Side-chain replacements in a minibinder modelled against release factor glutamine methyltransferase

An arginine on a strand of release factor glutamine methyltransferase stood out in the target site, directly beside a glutamate. The site also included an acidic helix and loops bearing a phenylalanine and a leucine. All structures and changes in binding came from computational prediction, with no laboratory measurement.

Target sequence: MNTTKPSPATAAELLRASPLDALDARILLAHALGWSRTQLITRADEPLDAAARARYLALQARRAAGEPIAQLTGAREFFGLEFDITPDVLIPRPETELLVETALDAIDGIASPCVLDLGTGSGAIAVSIASERPDARVWALERSVAALDVARRNARKLLDPARAGGPLRFLESDWYAALDPGLRFHVVVSNPPYIARHDPHLAEGDLRFEPRGALTDENDGLAAIRTIVAGAHAFVAPGGALWLEHGYDQAAAVRTLLDAAGFADVESRADLASIERASGGRLPG

Starting binder sequence: MFRFRRSRNSSDDAFFPFIDKFFDAMEAFLKDQARRASRSDDDRDDRDSRDDDDDYSEDARILRRLLRILFFLRRLFKRLARAFRASS

Folding the sequences together gives this model.
Amino acid sequence: MNTTKPSPATAAELLRASPLDALDARILLAHALGWSRTQLITRADEPLDAAARARYLALQARRAAGEPIAQLTGAREFFGLEFDITPDVLIPRPETELLVETALDAIDGIASPCVLDLGTGSGAIAVSIASERPDARVWALERSVAALDVARRNARKLLDPARAGGPLRFLESDWYAALDPGLRFHVVVSNPPYIARHDPHLAEGDLRFEPRGALTDENDGLAAIRTIVAGAHAFVAPGGALWLEHGYDQAAAVRTLLDAAGFADVESRADLASIERASGGRLPG
Amino acid sequence: MFRFRRSRNSSDDAFFPFIDKFFDAMEAFLKDQARRASRSDDDRDDRDSRDDDDDYSEDARILRRLLRILFFLRRLFKRLARAFRASS
């Protein structure tokens, strides 16, 4: 290396020099350059201008300090869609796609189905369902006004404004509280906070940077789920379904709650790692 | 007395039961590949990556995309089967 005259940095050189995990470095560098992953490979030896290099190095420093990748890039792919992400929302998890698929199965064959997403966050579940079923009438409820603003932006970005089911219906609400009591839904879905208040993971890693109210129920990890199940009878249509994401160790407890509330066909579904992550049932007709 | 149209709510007719078995087999294959990819990447790294987001694994990302494609294809065939029956 010539130490008297620096060469322009290339993507390959920046990746080799990076102290970050290789995948993290590639994601942040591609973001800083505006390049696809393919371009990062095919253009790896192109000289980069100083502004592009500076943008990457700033992101690298923030990642080294612990900031989550999706908050640094401002986006997360979920269910094939690119969601805008800020610190005001939970970063959508890949296992939550199971809940979207489960909801879509529950409404298959129903014309203009009514769908409720409780605790919508970034809108990941609600928007994904609406995208796949343009005729669906979707309500997305969220307690945090800041999170609702993110969800509204994602709906405007990702959904056809002329969709047959109409605009998503966003409401600031504590669970069911803001709903018109006459509404009935073919499927109610939720990814609620299910981490117990004292779980040490809340102070570790990426979770430190996400909204606490999206992670923990400030209780035993089942308080939000109990509230959702208890209120569901008033809002699930006869023959309709309720589906909840939960923690890796909560499936049996959630099935017990659903059984006690009178749901039929109570079952749990597993993610790719064969861990039960969603449980639900059908309200008898 | 009105009968409710519950039959529309059932994705009742795997119009082609053979096709459903095919999708079951493909789903099982892809899930097995996901488990094997996790084991072959490094057992220690898999334990450590649980504190990190699994979404960053390149193999896991590819397999999730394939499973999502399979999910949509299965639903497409169900819709085509319903349309074929309605047109006959």

The 88-residue binder met the target through two helices and the acidic loop between them. Each trial made its replacements in the best design so far, initially the starting binder.

Trial 1 tested tyrosine 56 to aspartate, arginine 65 to lysine and arginine 75 to aspartate. The predicted verdict was a loss. Loop residue Tyr56 had rested against the target's Leu23, Ile27 and Ile69, while Arg75, in the second helix, had formed a salt bridge with its Glu132. The variant could not be placed reliably, perhaps because aspartate suited neither hydrophobic nor acidic surroundings.

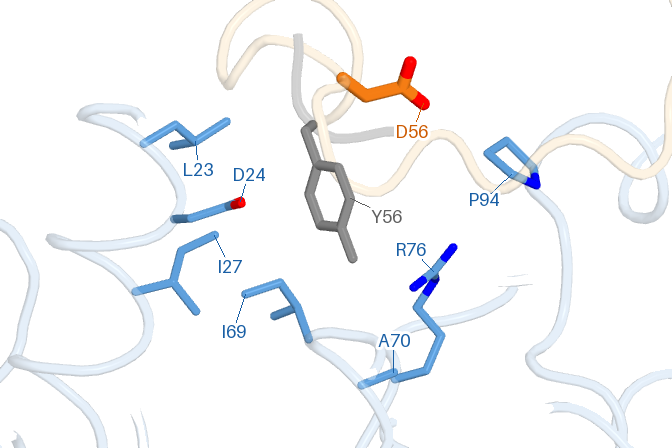
Tyrosine 56 to aspartate near target Leu23, Ile27 and Ile69, with the old side chain gray, the new one orange and target residues blue. In every panel, a dashed line is a polar contact in that particular model; some don't hold up in repeat predictions, and the text doesn't count them.

Trial 2 combined arginine 65 to asparagine, arginine 68 to alanine and arginine 79 to phenylalanine. In a word, predicted binding was worse, and no dependable pose emerged. Only Arg68 had made steady contacts, pairing with the target's Glu77 and Glu97 and lying against its Phe79, so its truncation was the likeliest cause.

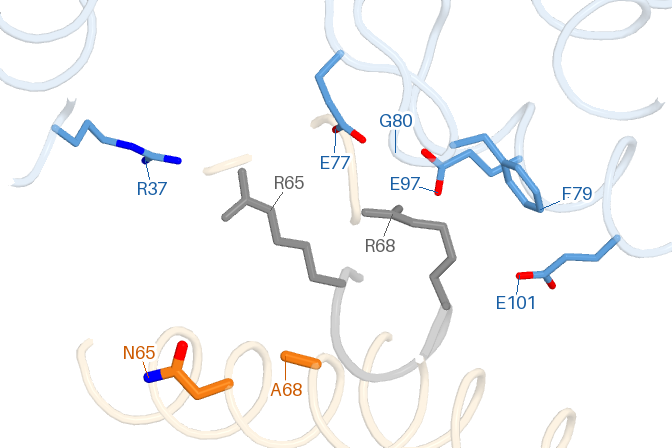
Arginine 68 to alanine and arginine 65 to asparagine, overlaid on the earlier pose near target Glu77, Phe79 and Glu97.

Trial 3 concerned arginine 61 to glutamine, leucine 67 to isoleucine and phenylalanine 72 to tryptophan. These left predicted binding about unchanged. In the second helix, Ile67 preserved the contact with target Leu272, whereas Trp72 lost target Phe79 and only grazed Glu132. The binder's Tyr56 also left its hydrophobic patch, possibly offset by new packing from Ala34 and Phe71.

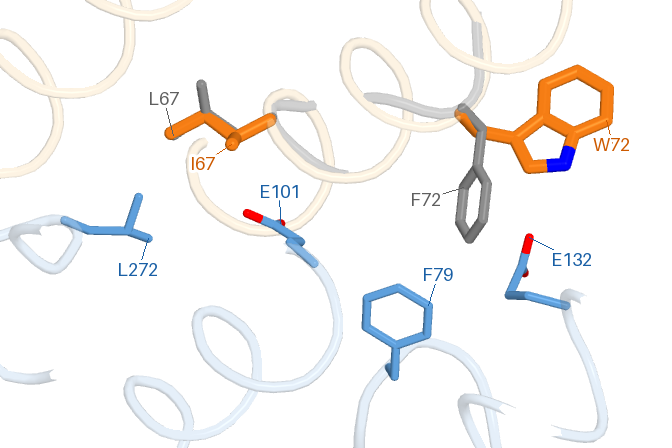
Phenylalanine 72 to tryptophan and leucine 67 to isoleucine, with target Phe79, Glu132 and Leu272.

Trial 4 assessed aspartate 53 to glutamate and serine 57 to tyrosine. The computed verdict was neutral. Glu53 gave up the aspartate's salt bridge to target Arg76, and Tyr57, like the serine, merely brushed target Leu23. Neither loop side chain appeared essential.

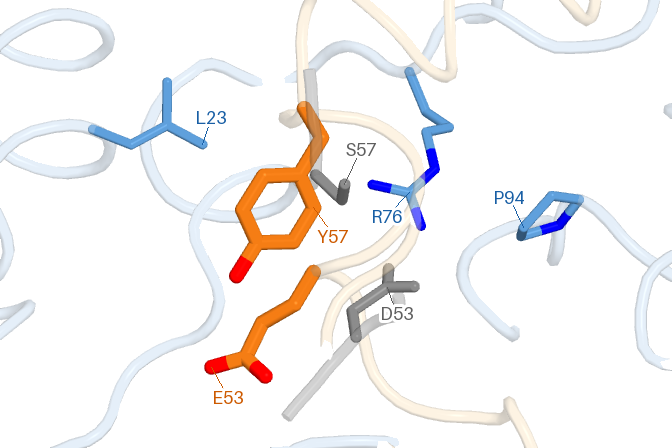
Aspartate 53 to glutamate and serine 57 to tyrosine, with target Leu23 and Arg76.

Trial 5 introduced asparagine 9 to serine, tyrosine 56 to proline and phenylalanine 71 to glycine. Put briefly, predicted binding was far better, and all three were carried forward. Position 9 made no steady contact, Pro56 abandoned the tyrosine's patch, and Gly71 retained little of the phenylalanine's packing against target Glu101 and Leu104. The pose shifted, bringing the binder's Asp55 against target Ile27 and its Arg64 into a salt bridge with Glu77. Removing bulk may have allowed a better fit, though no replacement was isolated.

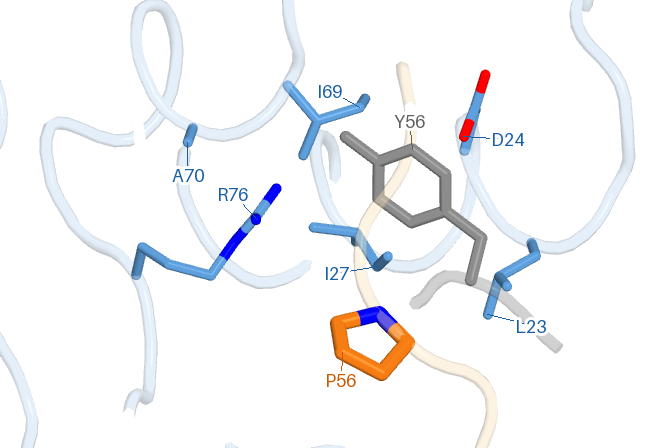
Tyrosine 56 to proline, with target Leu23, Ile27 and Ile69.

Trial 6 turned to arginine 61 to leucine and arginine 75 to glycine. The pair greatly weakened predicted binding and left the pose uncertain. Arg61 had sat near a like charge, target Arg37. Arg75 had by then been bridging target Glu101 and Asp105 and lying along Leu104 and Asp108, contacts that glycine could not supply and whose loss probably mattered more.

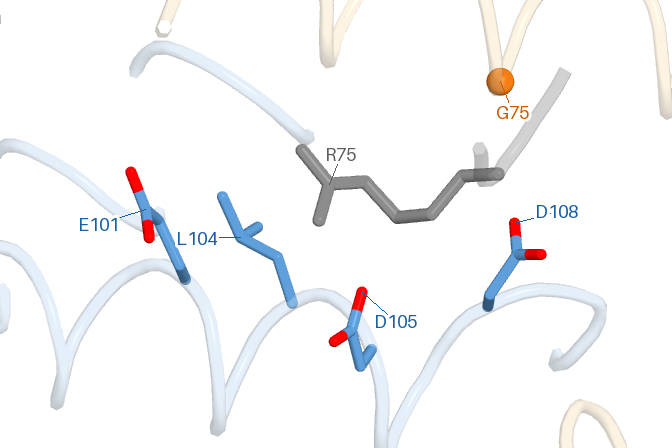
Arginine 75 to glycine, with target Glu101, Leu104, Asp105 and Asp108.

Trial 7 tested methionine 1 to serine, arginine 68 to lysine and arginine 82 to alanine. The predicted verdict was neutral. In a shifted pose, Lys68 stayed against target Phe79, hydrogen-bonded to its backbone and paired with Glu132 instead of Glu77, suggesting that another long cation could serve. Ala82 lost the salt bridge to target Asp108 without evident net cost.

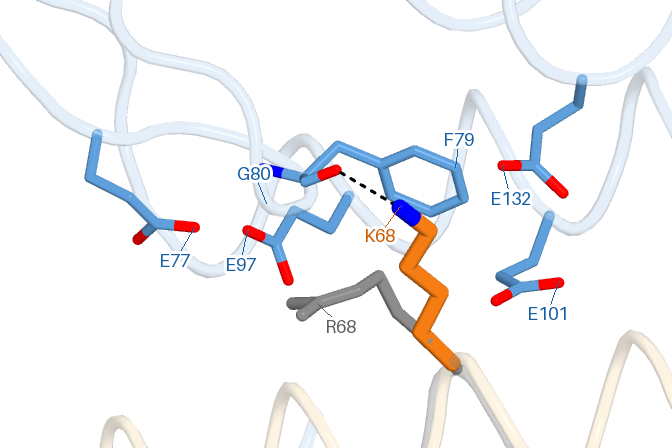
Arginine 68 to lysine, with target Glu77, Phe79 and Glu132.

Trial 8 combined phenylalanine 22 to isoleucine, aspartate 54 to serine and glycine 71 to phenylalanine. In short, modelled binding was far worse. Position 22 had no steady contact, and Ser54 only skimmed the target. The restored ring again met target Glu101 and Leu104, but the pose moved and the binder's Arg75 exchanged its bridges to Glu101 and Asp105 for one to Asp108. A bulky residue one helical turn away may have crowded that arginine out.

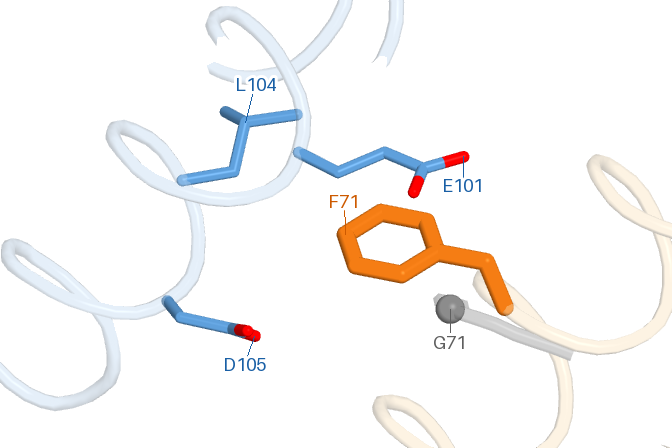
Glycine 71 to phenylalanine, with target Glu101, Leu104 and Asp105.

Trial 9 concerned aspartate 51 to serine, arginine 68 to phenylalanine and arginine 82 to lysine. These were predicted to impair binding severely, and the variant found no reliable placement. Asp51 had made only glancing contacts, and position 82 had tolerated alanine. Suspicion therefore fell on Phe68, which could not replace the salt bridge to target Glu77.

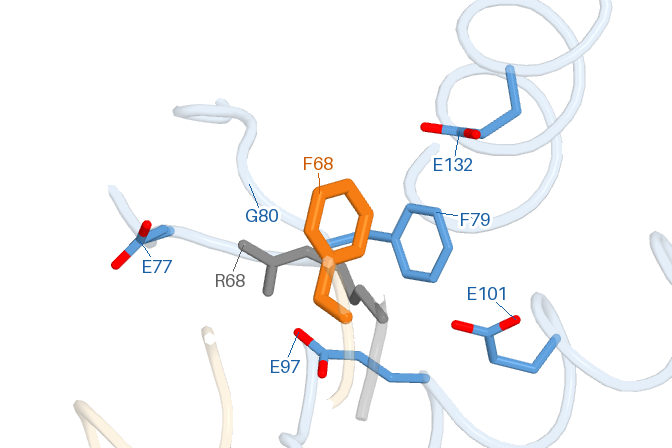
Arginine 68 to phenylalanine, with target Glu77, Phe79 and Glu97.

Trial 10 assessed alanine 34 to glutamate and arginine 75 to glutamine. The computed verdict was a large loss, with no trustworthy pose. Ala34, in the first helix, had lacked steady contacts. Glutamine, although polar, offered no charge to target Glu101 and Asp105, a plausible but unisolated cause.

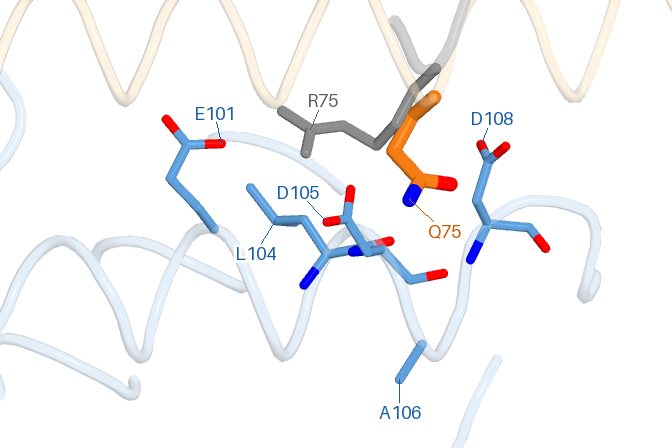
Arginine 75 to glutamine, overlaid on the earlier pose near target Glu101 and Asp105.

Trial 11 introduced aspartate 45 to asparagine, serine 49 to aspartate and arginine 64 to glutamate. Put briefly, predicted binding was much worse, and the pose was unresolved. The two loop positions had made little or no contact. Arg64, in the second helix, had paired with target Glu77 and Glu97 and leaned on Pro94, so reversing its charge probably brought repulsion.

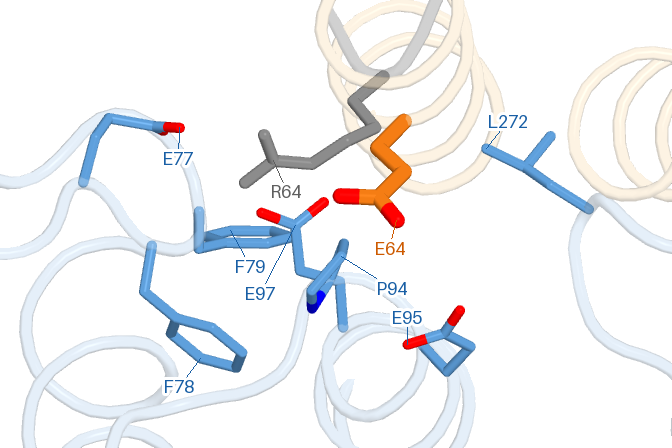
Arginine 64 to glutamate, overlaid on the earlier pose near target Glu77, Pro94 and Glu97.

Trial 12 turned to aspartate 55 to glutamate and arginine 64 to tyrosine. The pair improved predicted binding and was retained. Glu55 preserved the contacts with target Ile27, Ile69 and Arg76. Tyr64 surrendered the arginine's salt bridges but packed against target Pro94, Glu95 and Leu272, while the binder's Pro56 also reached Pro94. Broader packing seemed to outweigh the lost charge pairs, although the replacements were not separated.

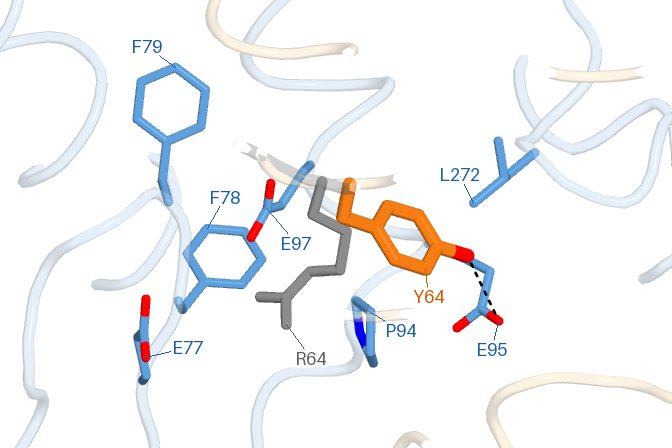
Arginine 64 to tyrosine, with target Pro94, Glu95 and Leu272.

Trial 13 tested leucine 30 to tyrosine, aspartate 52 to alanine and arginine 79 to alanine. The predicted verdict was a loss. Tyr30, like the leucine, scarcely reached target Leu272, and Ala52 gained only faint contacts around target Arg93 and Glu210. Ala79 forfeited a salt bridge to target Asp108, the clearest candidate explanation.

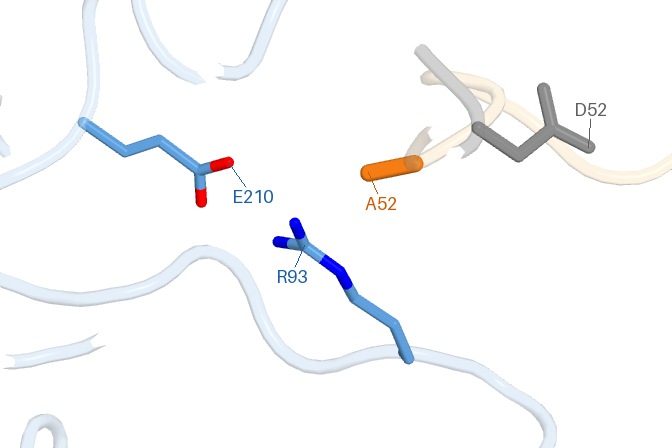
Aspartate 52 to alanine, with target Arg93 and Glu210.

Trial 14 combined tyrosine 64 to arginine, arginine 68 to tyrosine and arginine 75 to lysine. In short, modelled binding was far worse, with no credible pose. Arginine had served earlier at position 64. Tyr68, however, could not keep the salt bridge to target Glu97, and Lys75 may have spanned Glu101 and Asp105 less well than a guanidinium group. Their separate effects remained unknown.

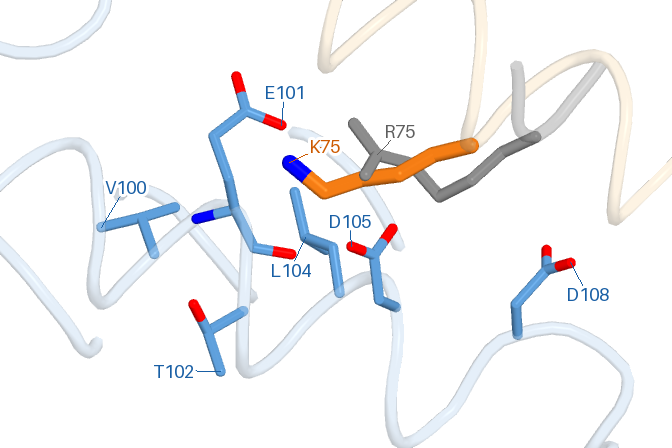
Arginine 75 to lysine, overlaid on the earlier pose near target Glu101, Asp105 and Asp108.

Trial 15 concerned alanine 34 to methionine, serine 38 to isoleucine and aspartate 53 to proline. These strengthened predicted binding and were kept. Met34 maintained a contact that alanine had by then made with target Leu272, and Ile38 had no steady partner. Asp53 had lain against target Asp206, another acid, whereas Pro53 nestled among Ile91, Arg93, Asp206 and Glu210. The backbones of binder residues 53 and 54 gained hydrogen bonds to target Arg76, suggesting that proline settled the loop, though it was not tested alone.

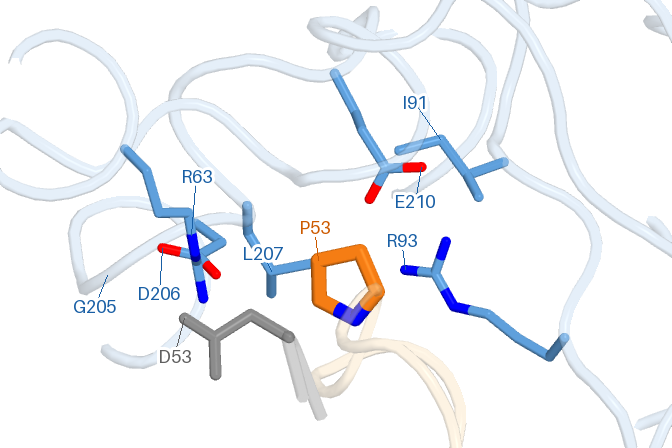
Aspartate 53 to proline, with target Ile91, Arg93, Asp206 and Glu210.

The best design overall carried the replacements from trials 5, 12 and 15. Its modelled interface was confident, and its predicted binding far exceeded that of the starting binder.

Final binder sequence: MFRFRRSRSSSDDAFFPFIDKFFDAMEAFLKDQMRRAIRSDDDRDDRDSRDDPDEPSEDARILYRLLRILGFLRRLFKRLARAFRASS

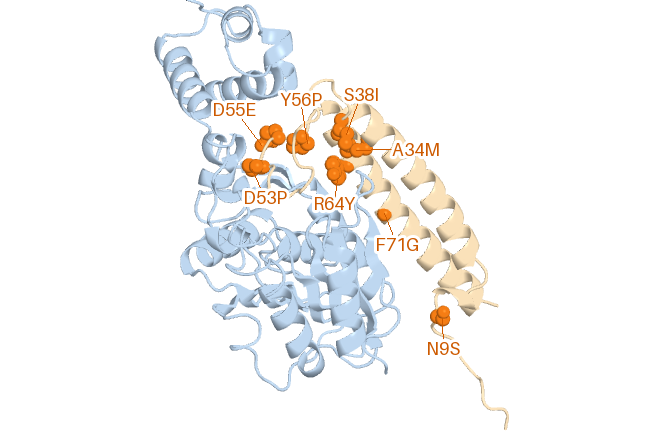
The final complex, with the target pale blue, the binder pale orange and side chains differing from the start as orange spheres.

With the caution that replacements were always tested in groups, the predictions favored a positively charged second helix facing the target's acids. They preferred arginine at binder position 75 for target Glu101 and Asp105, arginine or lysine at 68 beside target Phe79, and probably arginine at 79 for target Asp108. They also favored tyrosine at binder position 64 against target Pro94 and Leu272, with nonpolar side chains at 34 and 67 meeting the same leucine. In the binder's loop, they favored prolines at 53 and 56 and an acid at 55 for target Arg76. The features to avoid, by the same predictions, were phenylalanine in place of Gly71, an acid at 64, an uncharged residue at 68 and any of the tested substitutes for Arg75.